Q: A serine sits at the start of a leucine-bearing helix on the target, a carrier domain-containing protein from Streptomycetaceae.

Target: MTDSATDLTAPATHPTEGTPDSPGDRSVDPELRDRALDGILLLLPRVLKCELPEVTENSCLFDEVGLTSAATLELILELEDHLDVQIDVEGIDQDDLQSVGTLAGFVAGHVIAED

Starting minibinder: EDDEDKKKKKIIKFKIWKKVIKKIKRIIRAARRSSRHSSSSSSSRELRELREEVLEIAEEILEEIEELMEEKED

Co-folded model of the target and the binder:
């Protein structure tokens, strides 16, 4: 038991890169989810051809962001290209398209792992 | 002010959107199989052109569905 004198410089708890996981339920790769989230935020203004100044992961895609059904389709195709993966959309539900964050989780959980 | 009507339209649009994106992904998969035959830059251009054509079709289908839902012809 090597309890070296605790360096209780008070903020030692945060330097660890172990940020709390938000996606504890979906069993998705958090790195892939973060990349999908960043990709969605990057691609949304390109797909909509306008600036989206206050979009967050909690923003509703249809009601708040103003994403149309056609633009959502384009977004998914651009995401596949951006992440260099295939996304299986057969299992997509309305809940997955509710917000930017839920779409990111869907994408991360439905990447097709084919060679 | 017809919240319930908007919700029903969203559900129907989502069902059709799901069919459209499923068809589009099948087309893109077929184009990717074709690009295996030639690993040239023309394959990348074909995929991009196919994606644009498919998006155009999807927009037309979604607009037609919105028109039909507004007409509400049973």
């Amino acid at each position: 038991m090597t309890d070296s004198a605790t360096d209780l410089t008070a903020p030692a708890t945060h330097p660890t890169e172990g940020t709390p996981d938000s996606p504890g339920d979906r069993s998705v790769d958090p790195e892939l989810r973060d990349r999908a989230l960043d990709g969605i935020l990057l691609l949304l203004p390109r797909v909509l051809k306008c600036e989206l100044p206050e979009v967050t992961e909690n923003s509703c895609l249809f009601d708040e962001v103003g994403l149309t059904s056609a633009a959502t389709l384009e977004l998914i195709l651009e995401l596949e290209d951006h992440l260099d993966v295939q996304i299986d959309v057969e299992g997509i539900d309305q809940d997955d398209l509710q917000s930017v964050g839920t779409l990111a989780g869907f994408v991360a959980g439905h990447v097709i792992a084919e060679d | 002010e017809d919240d319930e009507d908007k919700k029903k339209k969203k559900i129907i649009k989502f069902k059709i959107w799901k069919k459209v994106i499923k068809k589009i992904k099948r087309i893109i998969r077929a184009a990717r199989r074709s690009s295996r035959h030639s690993s040239s830059s023309s394959s990348s251009r074909e995929l991009r052109e196919l994606r644009e054509e498919v998006l155009e079709i999807a927009e037309e289908i979604l607009e037609e569905i919105e028109e039909l839902m507004e007409e509400k012809e049973d």

How do they meet?

A: Two binder helices cover that serine, the target's Ser69, and a nearby hydrophobic patch edged with acidic residues. All structures and outcomes here are computed predictions, not measurements of binding.

Q: What does Trp17Leu + Arg51Tyr do to the binder?

A: Trp17 hydrogen-bonds to the target's Ser69 backbone and lies against Thr72, Leu73, Ile76, Ile92 and Leu97; Arg51 pairs with target Asp81. The mutant is expected to hurt, and has no reliable pose. Leucine may cover too little of the patch, though a salt bridge is also sacrificed.

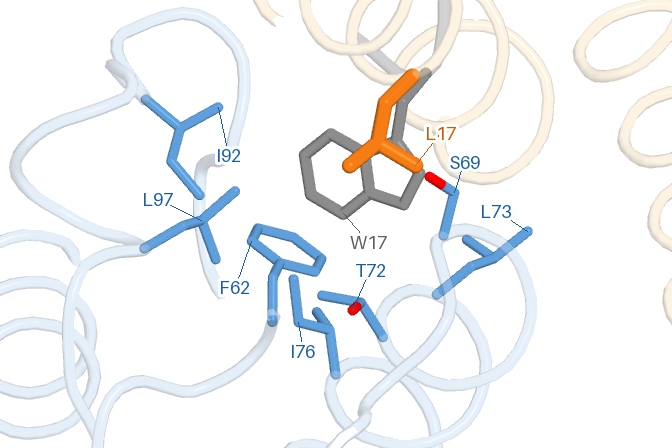
Trp17Leu (old side chain gray, new orange) overlaid on the earlier pose, by target Ser69, Leu73 and Ile92 (blue). Each close-up shows one of several predicted models, with close polar atoms joined by dashes; the text counts only contacts that most of the models share.

Q: And Lys25Glu + Leu62Arg?

A: Lys25 bridges to target Glu80 and hydrogen-bonds to the Ile87 backbone; Leu62 rests on Ser69 and Ala70. The predicted effect is negative. The pose is uncertain, but glutamate facing Glu80 could be repelled.

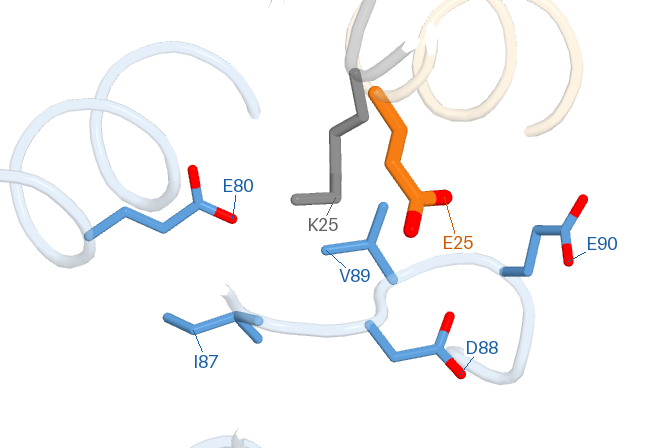
Lys25Glu near target Glu80 and Ile87.

Q: What about Phe14Met + Lys18Trp + Lys25Tyr + Arg29Tyr?

A: Phe14 contacts target Ile92, Asp93, Gln94 and Leu97. Lys18 touches Glu90 and Ile92, Lys25 holds Glu80, and Arg29 grazes Glu114. The calculation disfavors this mutant and cannot place it reliably. Removing three positive charges beside an acidic surface may contribute.

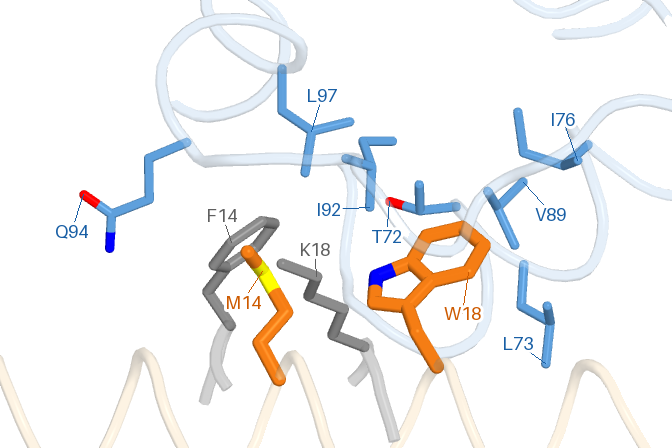
Lys18Trp and Phe14Met near target Ile92, Gln94 and Leu97.

Q: Lys25Arg + Arg51Glu + Glu59Lys + Leu62Phe?

A: Lys25 and Arg51 pair with target Glu80 and Asp81, while Glu59 and Leu62 share Ala70. The predicted effect is neutral, so the starting design stays. Without a dependable pose, tolerance cannot be told from gains and losses cancelling.

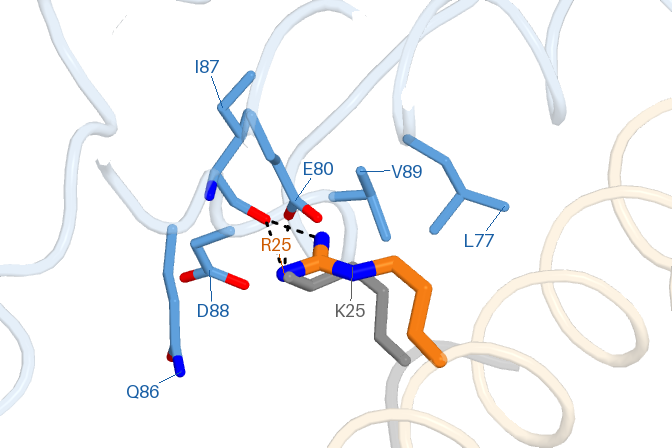
Lys25Arg near target Glu80 and Ile87.

Q: How does Lys13Gln + Lys18Phe + Lys22Asp + Lys25Met fare?

A: Lys13 has no lasting partner, Lys18 and Lys22 meet target Glu90, and Lys25 meets Glu80. This is expected to hurt. No clear pose emerges, but trading four lysines for neutral or acidic residues plausibly weakens attraction to the target.

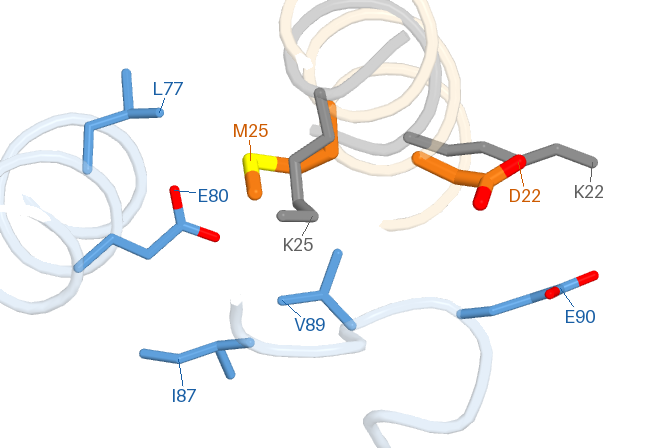
Lys25Met and Lys22Asp near target Glu80 and Glu90.

Q: And Arg29His + Leu55His?

A: Arg29 only skims target Glu114; Leu55 covers Leu73, Glu74 and Leu77. The calculation is indifferent, and neither substitution is kept. His29 hydrogen-bonds to Gln86, perhaps offsetting His55's loss of the Leu73 contact.

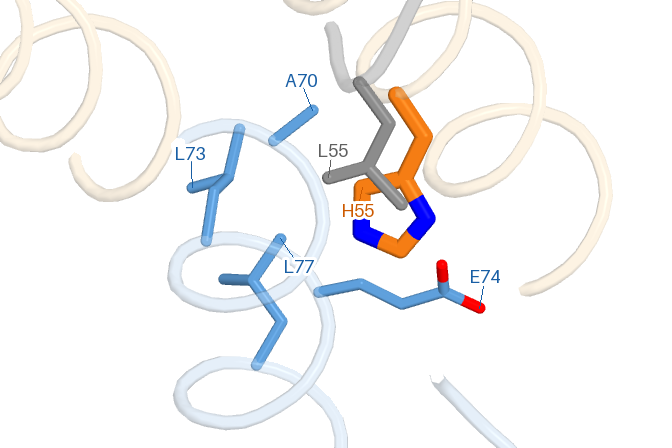
Leu55His near target Leu73, Glu74 and Leu77.

Q: What happens with Ile11Val + Glu59Lys?

A: Ile11 has no steady contact, and Glu59 sits on target Ala70. The predicted effect is strongly positive, making this the working design. Lys59 adds a salt bridge to Glu74, while Val11 brushes Gln94. Binder Lys10, Val20 and Arg51 gain contacts with Gln94, Leu73 and Glu78, respectively. Reversing a charge beside Glu74 is a plausible cause, but it is not isolated, and the earlier mutant containing Lys59 shows no net gain.

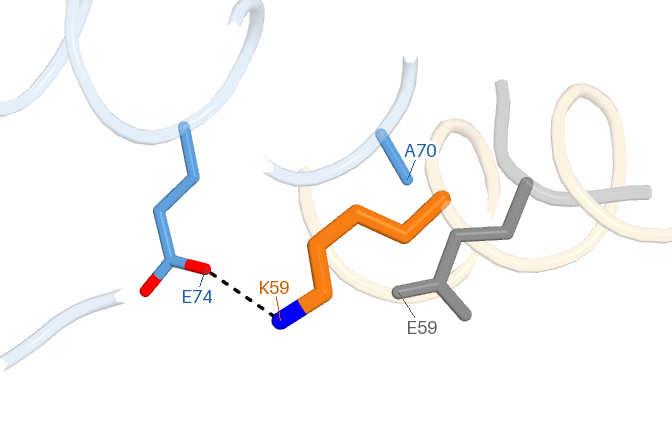
Glu59Lys near target Ala70 and Glu74.

Q: From there, Phe14His + Leu55Asn?

A: Phe14 lies across target Ile92 and Leu97, and Leu55 now touches only Glu74. The mutant is expected to hurt badly, and its pose is unresolved. Both substitutions replace hydrophobic surface with polar groups. Since the earlier His55 mutant is tolerated, position 14 may matter more.

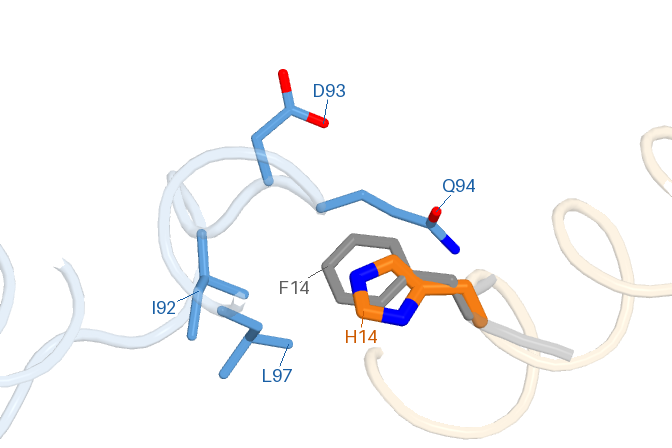
Phe14His near target Ile92, Gln94 and Leu97.

Q: Lys18Trp + Ile21Trp?

A: Lys18 hydrogen-bonds to the backbone of target Glu90 and Ile92; Ile21 nestles among Leu73, Ile76 and Val89. The calculation strongly disfavors the pair and finds no trustworthy pose. Tryptophan probably crowds position 21 and cannot reproduce lysine's bonds at 18.

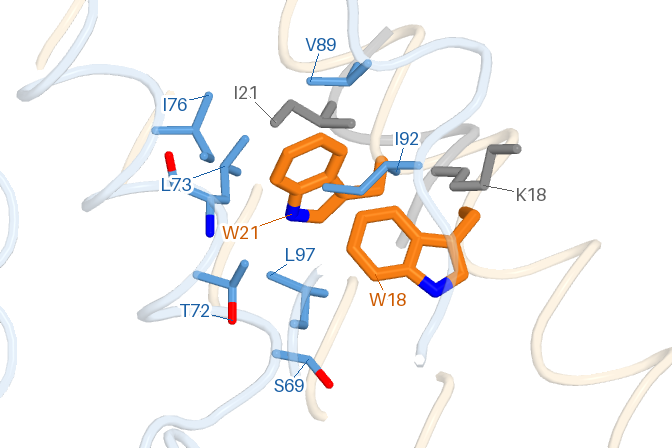
Ile21Trp and Lys18Trp near target Leu73, Ile76, Val89 and Ile92.

Q: What about Lys22Ile + Glu66Asp?

A: Lys22 forms a salt bridge with target Glu90, and Glu66 hydrogen-bonds to Ser69. The pair is expected to help and joins the working design. Ile22 leans on Glu90, while Asp66 scarcely reaches Ser69. With two polar interactions gone, the contacts do not explain the gain.

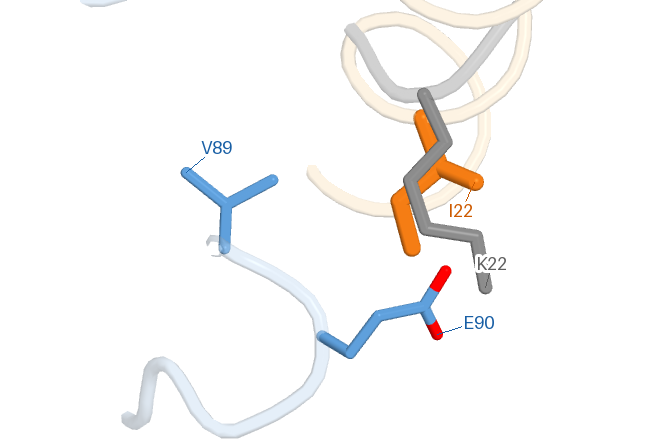
Lys22Ile near target Val89 and Glu90.

Q: And Leu55Ile + Ala58Gly?

A: Leu55 touches target Glu74, and Ala58 touches Leu73. The calculation favors this mutant, so both carry forward. Ile55 shifts onto Leu77, and Gly58 only grazes Leu73. Binder Ile21 gains Leu77 and Ile24 gains Leu73, while Val20, Ile22 and Arg51 each lose a contact. The reshaping may let the helices settle better around the target's two leucines.

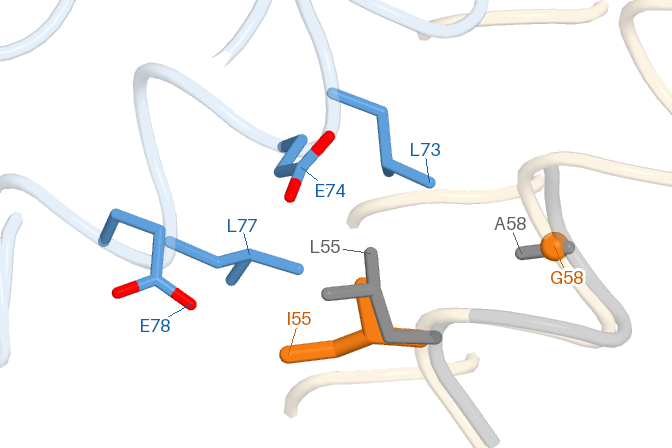
Leu55Ile and Ala58Gly near target Leu73, Glu74 and Leu77.

Q: How about Trp17Met + Ile21Leu?

A: Trp17 spans the target's patch from Ser69 to Leu97; Ile21 meets Leu73, Ile76 and Leu77. Little change is predicted, and the working design stands. Met17 retains just Ser69, Thr72 and Leu73, without the hydrogen bond, while Leu21 adds Val89. That packing may compensate, so tryptophan does not appear indispensable.

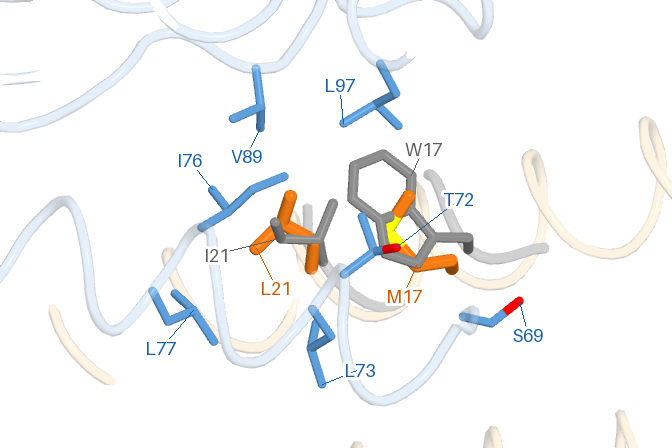
Trp17Met and Ile21Leu near target Ser69, Leu73 and Val89.

Q: Lys10Ala + Val11Arg + Lys18Arg + Ile28Leu?

A: Lys10 makes a backbone hydrogen bond with target Gln94, which Val11 skims. Lys18 bonds to the Glu90 and Ile92 backbones, and Ile28 has no steady partner here. The predicted effect is positive, and all four enter the working design. Ala10 and Arg11 merely brush Gln94, Arg18 keeps the Glu90 bond, and Leu28 stays free. Binder Ile21 gains Val89, but the contacts offer no clear explanation.

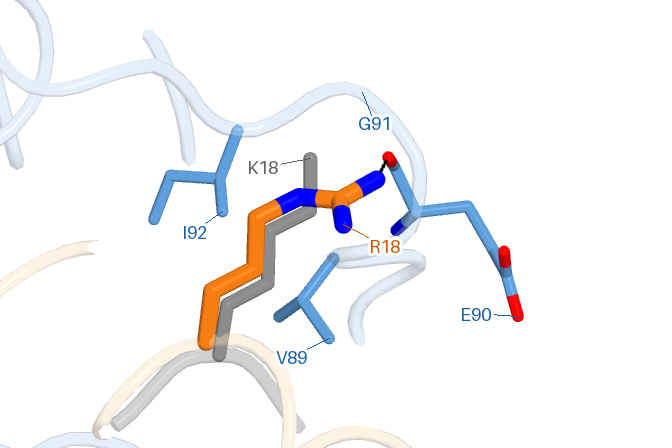
Lys18Arg near target Glu90 and Ile92.

Q: What does Arg18Lys + Glu60Ala do?

A: Arg18 bonds to the target's Glu90 backbone and rests on Ile92; Glu60 makes no regular contact. The predicted effect is negligible, and neither is adopted. Lys18 regains the Ile92 backbone bond, while binder Ile21 and Arg51 shed contacts. Either basic residue seems to suit this loop's carbonyls.

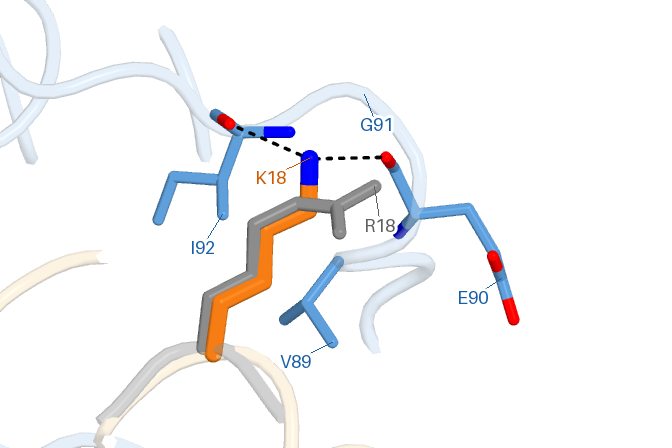
Arg18Lys near target Glu90 and Ile92.

Q: And Phe14Trp + Arg32Trp + Arg36Lys + Glu63Tyr?

A: Phe14 covers target Ile92 through Gln94, plus Leu97. Arg32 grazes Gln86 and Asp115, Arg36 grazes Asp115, and Glu63 contacts Ala70. The mutant is disfavored by the calculation. Trp14 keeps the same partners, but Trp32 and Lys36 have no steady ones, and Tyr63 hardly reaches Ala70. The larger rings seem to add no packing while peripheral contacts fade.

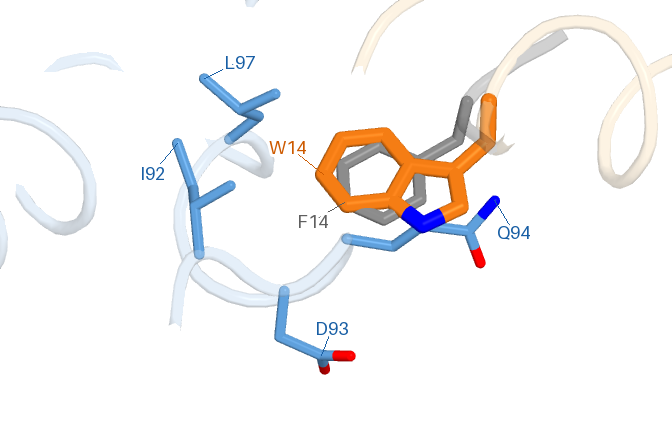
Phe14Trp near target Ile92, Gln94 and Leu97.

Q: Arg18Lys + Ile65Lys?

A: Arg18 holds the target's Glu90 backbone, and Ile65 has no lasting contact. This is expected to make little difference, leaving the working design unchanged. Lys18 again bonds to both Glu90 and Ile92, and Lys65 stays unengaged. Arginine at 18 therefore seems unlikely to explain the earlier gain.

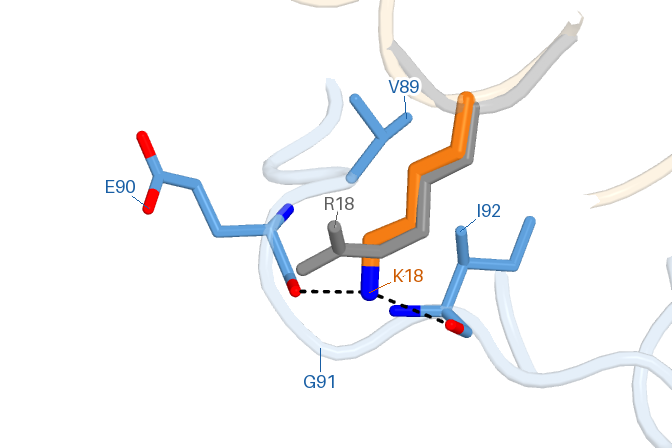
Arg18Lys beside target Val89, Glu90 and Ile92.

Q: What about Ile21Leu + Arg51Leu?

A: Ile21 contacts target Leu73, Ile76, Leu77 and Val89. Arg51 now pairs with Glu80 and bonds to the Leu77 backbone. The predicted effect is negative. Leu21 preserves all four contacts, whereas Leu51 loses hold of the target. That makes position 51 the likelier cause, although the early mutant containing Glu51 is neutral overall.

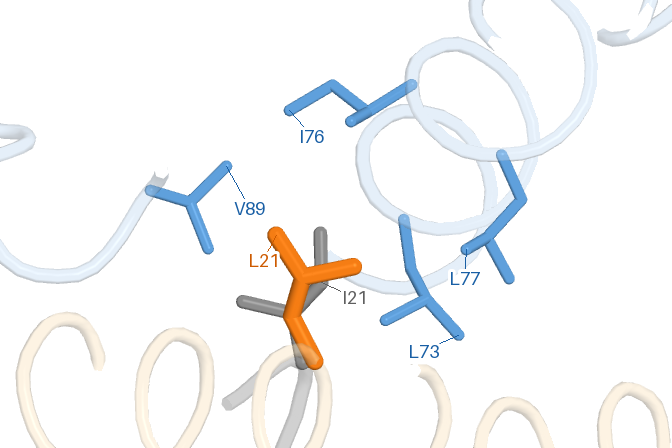
Ile21Leu near target Leu73, Ile76, Leu77 and Val89.

Q: And Phe14Tyr + Lys25Val?

A: Phe14 sits on target Ile92 and Leu97. Lys25 lies along Leu77 and Val89, pairs with Glu80, and bonds to Gln86 and the Ile87 backbone. The pair is expected to hurt. Tyr14 trades Ile92 packing for hydrogen bonds to the Ile92 and Gln94 backbones, and Val25 keeps only Val89. Binder Arg29 takes over Glu80, but probably cannot replace lysine's whole network.

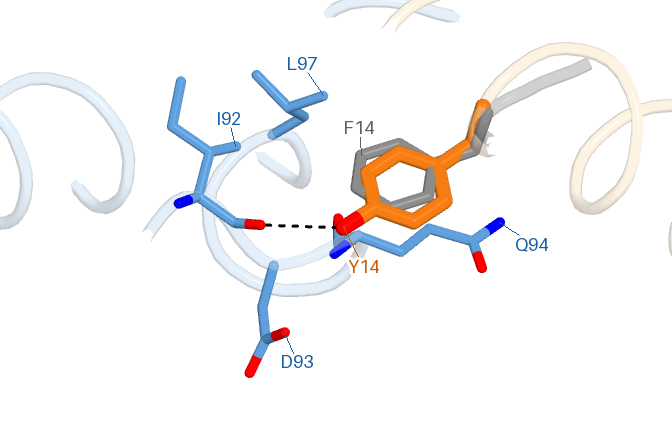
Phe14Tyr near target Ile92, Gln94 and Leu97.

Q: Which design comes out best?

A: The working design carrying Lys10Ala + Ile11Arg + Lys18Arg + Lys22Ile + Ile28Leu + Leu55Ile + Ala58Gly + Glu59Lys + Glu66Asp. It is strongly favored over the start, with a confidently modelled interface.

Final sequence: EDDEDKKKKARIKFKIWRKVIIKIKRILRAARRSSRHSSSSSSSRELRELREEVIEIGKEILEEIDELMEEKED

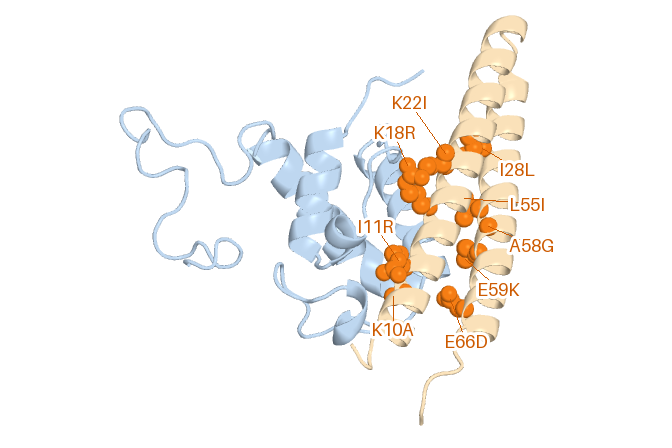
The final complex, target pale blue and binder pale orange, with side chains that differ from the start as orange spheres.

Q: So what does this target want from a binder?

A: The predictions favor a hydrophobic center with basic edges, though every substitution is assessed in combination. On the binder's first helix, they favor phenylalanine at 14 over target Ile92 and Leu97, tryptophan or possibly methionine at 17 beside Ser69, and isoleucine or leucine at 21 against Leu73, Ile76 and Leu77. On the second, Ile55 with Gly58 suits the target's leucines, and Leu62 covers Ser69 and Ala70.

Around that center, they favor lysine or arginine at 18 for the target's Glu90 backbone, Lys25 and Arg51 for Glu80, and Lys59 for Glu74. Not every salt bridge is needed, as Ile22 suggests. The calculation disfavors mutants that replace Phe14, put aromatics at 18 or tryptophan at 21, or remove the positive charge at 25.